# Nanobody mutants against a Campylobacterota nucleotidyltransferase

The target is a nucleotidyltransferase from Campylobacterota: MINSNEIILKLKELRPIYEKEGMKLIGIFGSFAKNSATENSDIDILYELDTKKFYERNEGFKSFLRIKEIKEELKNIFKRDIDLCAKSGLSNTGEKYILGNTIYV

The starting nanobody, numbered sequentially rather than by an antibody scheme: DVQLVESGGGLVQAGGSLRLSCAASGFTIRDYIMYWGRQAPGKGREWVSGISSKTDKTYYADSVKGRFTISRDNAKNTLYLQMNNLKPEDTALYYCARVVDIYGLHEYWGQGTQVTVSS

All structures here, and all verdicts on whether a replacement helps, harms or preserves binding, are computed rather than measured.

## 1. Y59S

Problem: Is predicted binding up, down or flat after Y59S in CDR2?

Solution: Down. Binder Tyr59 hydrogen-bonds to target Glu59 and rests against target Phe61 and Lys62, whereas the serine mutant cannot be placed reliably. Serine is probably too small to cover this patch. The starting design remains the parent sequence, the best so far, from which the next mutant is made.

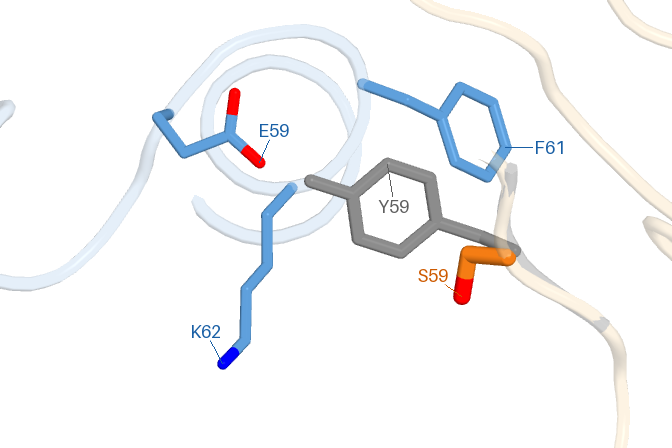
Y59S laid onto the parent's pose, with the old side chain gray, the new one orange, and target Glu59, Phe61 and Lys62 blue. The close-ups each come from a single predicted structure, whose polar contacts are dashed; a bond that most other predictions lack is treated as absent in the text.

## 2. L105N

Problem: How would binding shift if CDR3 took on L105N?

Solution: It is predicted to weaken. Binder Leu105 lies against Ile67 in a target helix, and no dependable binding mode emerges with asparagine. A polar amide is presumably a poor partner for that hydrocarbon side chain.

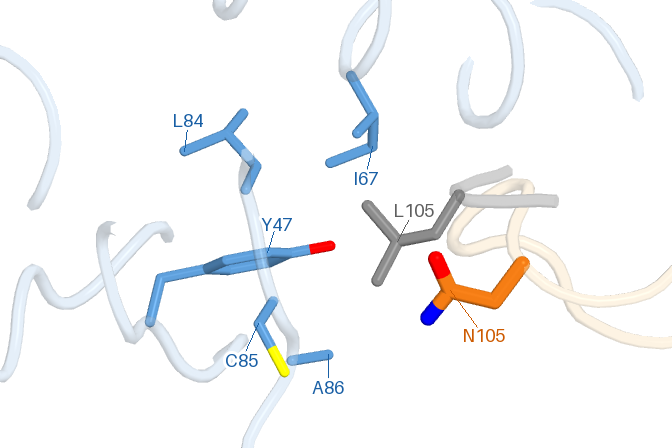
L105N with target Tyr47, Ile67, Leu84, Cys85 and Ala86.

## 3. E107Q

Problem: Does the CDR3 mutant E107Q retain less affinity than the parent sequence?

Solution: Yes, it is predicted to retain less. Binder Glu107 forms a salt bridge with target Lys68, while the mutant's placement is uncertain. Glutamine has nearly the same shape but is neutral, which suggests that the charge matters.

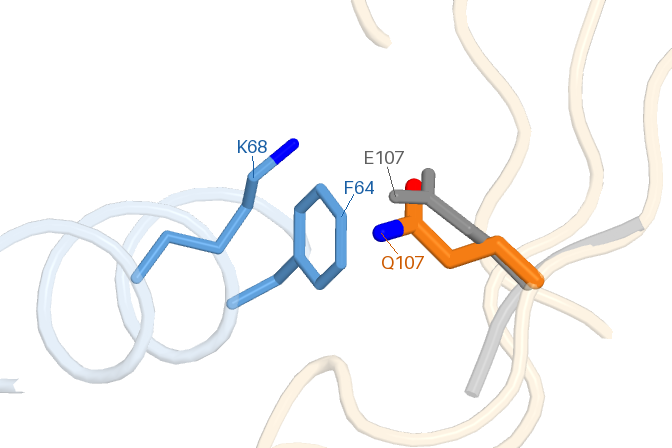
E107Q laid onto the parent's pose, beside target Phe64 and Lys68.

## 4. G50E

Problem: Is G50E, in CDR2, affinity-enhancing, affinity-reducing or neutral?

Solution: Strongly affinity-reducing, by prediction. Binder Gly50 only grazes target Phe61, and the glutamate mutant yields no trustworthy complex. A larger, charged side chain probably fits badly beside the aromatic ring.

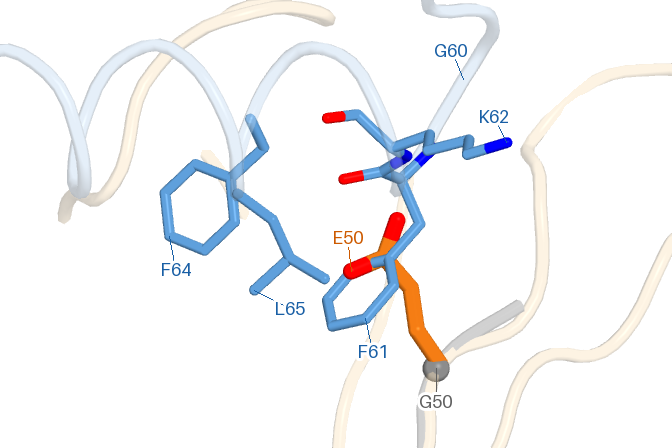
G50E laid onto the parent's pose, near target Phe61, Phe64 and Leu65.

## 5. Y103L

Problem: Does Y103L, in CDR3, give better affinity than the parent sequence has?

Solution: Yes, better predicted affinity. Binder Tyr103 touches Leu49 on a target strand. Leucine keeps that contact, also meets target Ala86, and hydrogen-bonds through its own backbone to target Tyr47. The smaller nonpolar side chain may let the loop settle closer to the strands. Y103L joins the parent sequence.

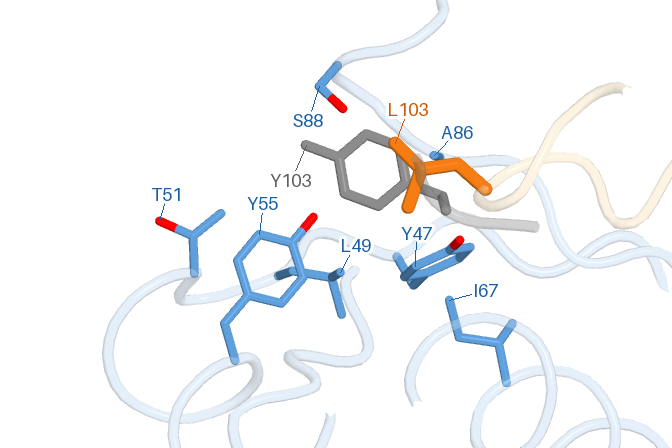
Y103L among target residues including Tyr47, Leu49 and Ala86.

## 6. Y59A

Problem: Up, down or flat: where does binding go after Y59A in CDR2?

Solution: Down, in the prediction. Binder Tyr59 covers target Phe61 and Lys62, while alanine meets Phe61 and Leu65 in a shifted pose. Target Phe61 trades binder Tyr35 and Trp47 for Ser52 and Lys57. Binder Trp47 reaches target Lys68, and binder Ile102 leaves target Ser63. Alanine seems too small to maintain the original arrangement.

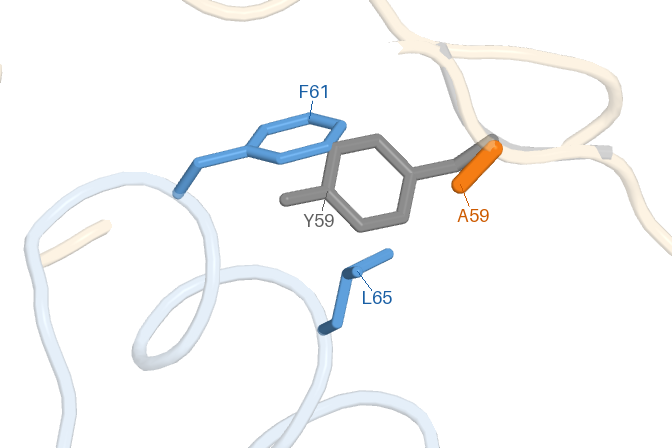
Y59A, with the parent laid onto the mutant's pose, beside target Phe61 and Leu65.

## 7. K57Y

Problem: What would happen to binding if CDR2 carried K57Y?

Solution: It is expected to weaken sharply. Binder Lys57 has no consistent target partner in the parent sequence, and the tyrosine mutant has no reliable placement. The contacts do not explain this loss.

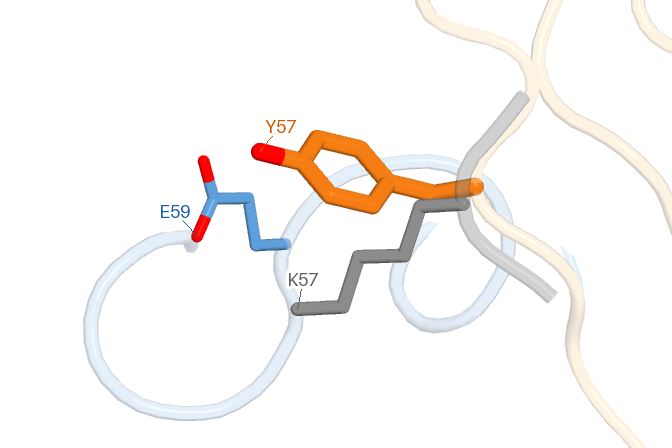
K57Y with target Glu59.

## 8. E107L

Problem: Does the CDR3 mutant E107L hold less affinity than the parent sequence?

Solution: Yes, far less, as computed. Binder Glu107 leans on target Phe64 and pairs with target Lys68. With leucine, the complex is poorly defined. Glutamine and leucine both remove the charge, and leucine also gives up hydrogen bonding, which may account for its heavier penalty.

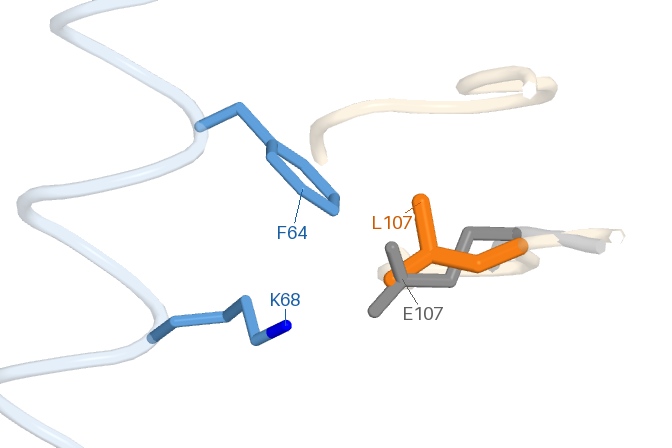
E107L laid onto the parent's pose, with target Phe64 and Lys68.

## 9. I33A

Problem: Should I33A, in CDR1, be classed as affinity-enhancing, affinity-reducing or neutral?

Solution: Affinity-reducing, by a large predicted margin. Binder Ile33 sits against target Gly60 and Phe61, where a loop meets a helix. The alanine mutant finds no convincing fit, probably because a methyl group cannot fill the same space.

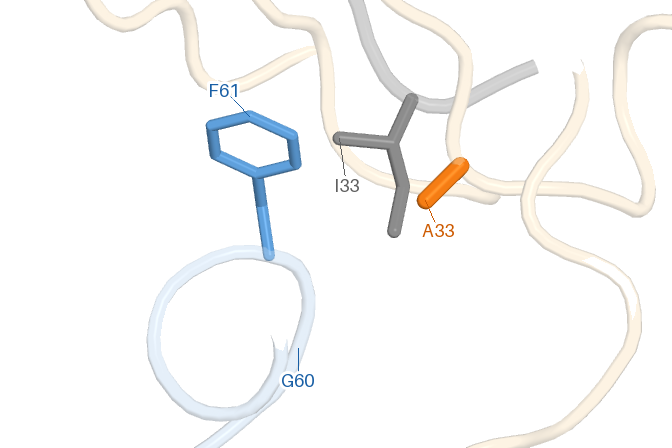
I33A next to target Gly60 and Phe61.

## 10. Y35D

Problem: Does Y35D, in CDR1, improve on the affinity of the parent sequence?

Solution: No, predicted affinity is far poorer. Binder Tyr35 nestles against target Phe61 and Phe64 and hydrogen-bonds to target Lys68. The mutant cannot be positioned with confidence. Aspartate could in principle attract the lysine, but it likely leaves a short, charged group where an aromatic ring fits.

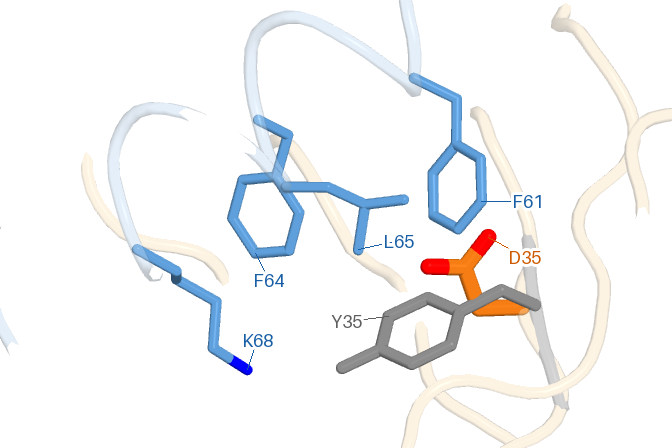
Y35D laid onto the parent's pose, with target Phe61, Phe64, Leu65 and Lys68.

## 11. G104N

Problem: Is binding up, down or flat after G104N in CDR3?

Solution: Up, and the predicted gain is large. Binder Gly104 makes no lasting contact, whereas asparagine hydrogen-bonds to the backbone of target Ala86. Its amide suits the polar backbone of a strand, and replacing glycine may also stiffen the loop. G104N is carried forward alongside Y103L.

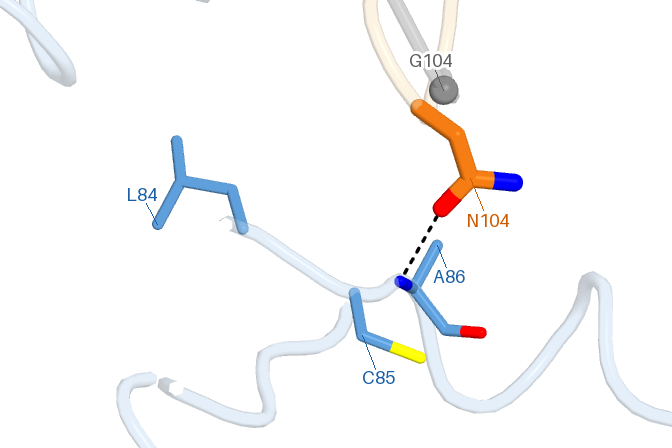
G104N beside target Leu84, Cys85 and Ala86.

## 12. L105Y

Problem: How would binding respond to L105Y in CDR3?

Solution: It is predicted to weaken greatly. Binder Leu105 now lies among target Phe64, Ile67, Lys68 and Lys71. Tyrosine keeps the lysines, touches target Leu84, and hydrogen-bonds to target Asp83 and the Leu84 backbone. However, it loses Phe64 and Ile67, and binder Asn104 loses its bond to target Ala86. The new polar contacts apparently cannot repay what the larger ring disturbs.

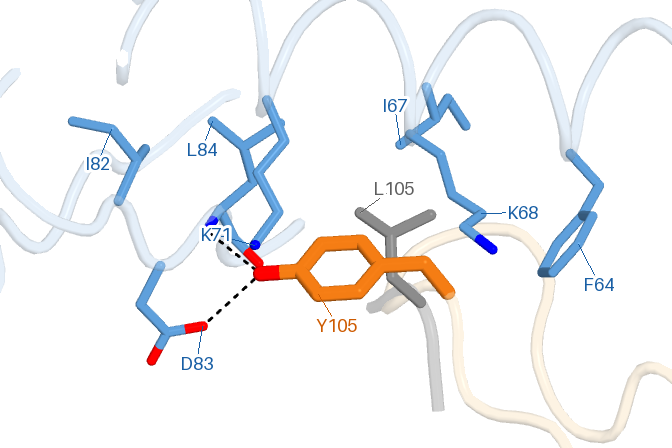
L105Y with target Phe64, Ile67, Lys68, Lys71, Asp83 and Leu84.

## 13. L105I

Problem: Does the CDR3 mutant L105I keep less affinity than the parent sequence?

Solution: Yes, its modelled affinity is lower. Isoleucine meets target Phe64, Ile67, Lys68 and Lys71 just as leucine does, and binder Lys57 even gains a salt bridge to target Glu59. The contacts leave the drop unexplained, though branching nearer the backbone may fit less comfortably.

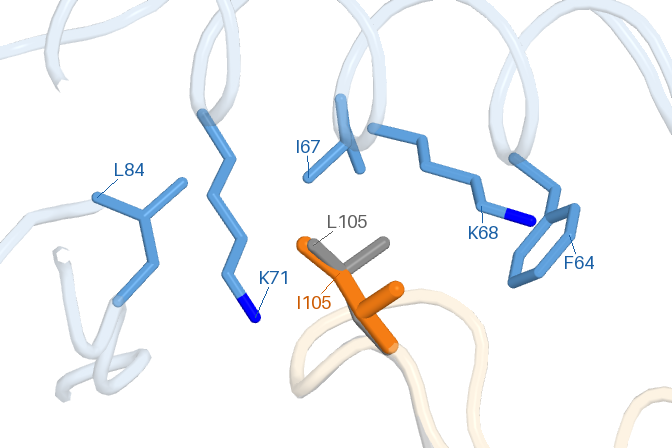
L105I with target Phe64, Ile67, Lys68, Lys71 and Leu84.

## 14. G50I

Problem: Which describes G50I in CDR2: affinity-enhancing, affinity-reducing or neutral?

Solution: Affinity-reducing, as modelled. Where binder Gly50 just brushes target Phe61, isoleucine presses against Phe61 and Leu65, and binder Ser52 also reaches Phe61. In exchange, binder Tyr35 and Trp47 lose that ring, and binder Ile33 loses target Gly60. Together with G50E, this suggests that a bulky side chain here takes space the target's Phe61 needs.

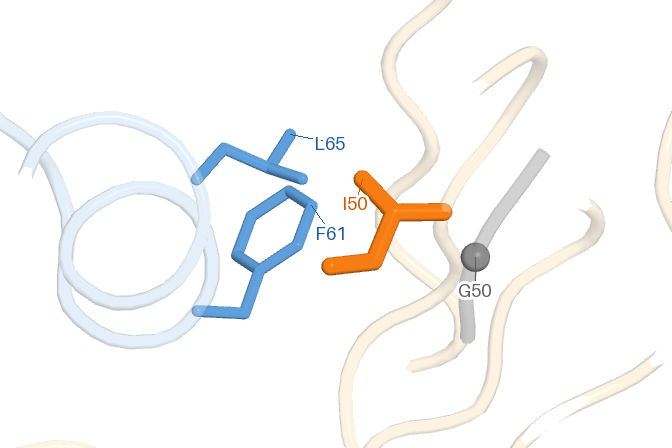
G50I beside target Phe61 and Leu65.

## 15. Y35D

Problem: With G104N now in the parent sequence, does Y35D in CDR1 give better affinity?

Solution: No, computed affinity is again far poorer. Binder Tyr35 still engages target Phe61, Phe64 and Lys68, and aspartate again leaves the binding mode unresolved. The added CDR3 contact does not appear to compensate for losing the tyrosine.

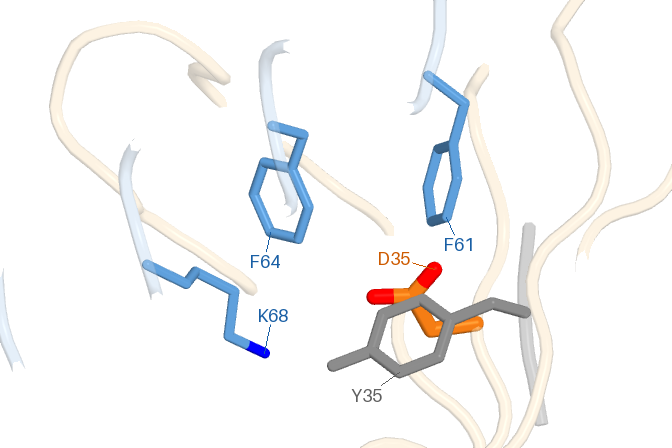
Y35D with target Phe61, Phe64 and Lys68.

## 16. Y59T

Problem: After Y59T in CDR2, is binding up, down or flat?

Solution: About flat, by prediction. Threonine touches target Phe61 and Lys62, as binder Tyr59 does. Its branched side chain may supply enough surface where serine and alanine fall short, although those mutants come from earlier parents. The parent sequence keeps tyrosine.

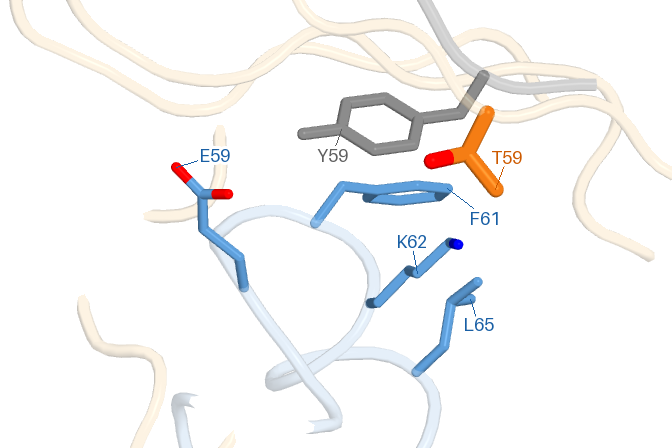
Y59T with target Glu59, Phe61, Lys62 and Leu65.

## The best design and what the target wants

The top-ranked design carries Y103L and G104N: DVQLVESGGGLVQAGGSLRLSCAASGFTIRDYIMYWGRQAPGKGREWVSGISSKTDKTYYADSVKGRFTISRDNAKNTLYLQMNNLKPEDTALYYCARVVDILNLHEYWGQGTQVTVSS

It ranks far above the start, and its interface is predicted with moderate confidence.

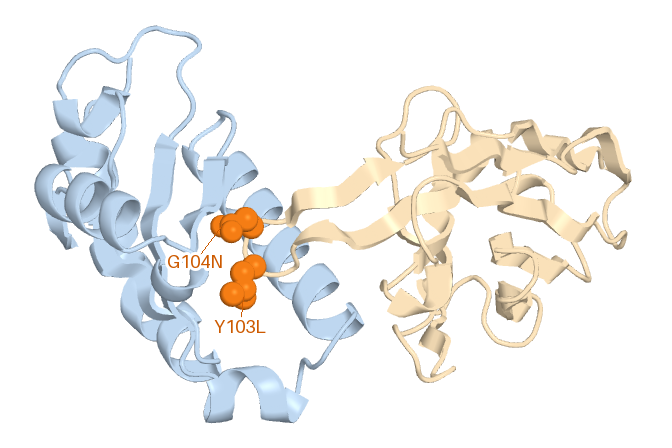
The whole final complex, with the target pale blue, the binder pale orange, and the Y103L and G104N side chains as orange spheres.

The predictions favor a binder that surrounds the target's helical Phe61 and Phe64 with nonpolar and aromatic side chains. Binder Ile33, Tyr35, framework Trp47 and Tyr59 gather around Phe61, with Gly50 apparently leaving room and threonine tolerated at position 59. Binder Tyr35, Val99, Ile102 and Leu105 cover Phe64. Target Lys68 is best served by a negative charge at binder position 107 and a hydrogen bond from Tyr35. Against the target's strands, the preferred binder residues are a compact, nonpolar leucine at 103 and an asparagine at 104 that bonds to the target backbone.

In the binder, the predictions disfavor alanine at 33, aspartate at 35, bulk at 50, serine or alanine at 59, and loss of the charge at 107. Tyrosine at 57 also fares badly, for no evident structural reason. At 105 they favor leucine over asparagine, tyrosine and even its isomer isoleucine, so shape seems to matter there as well as hydrophobicity.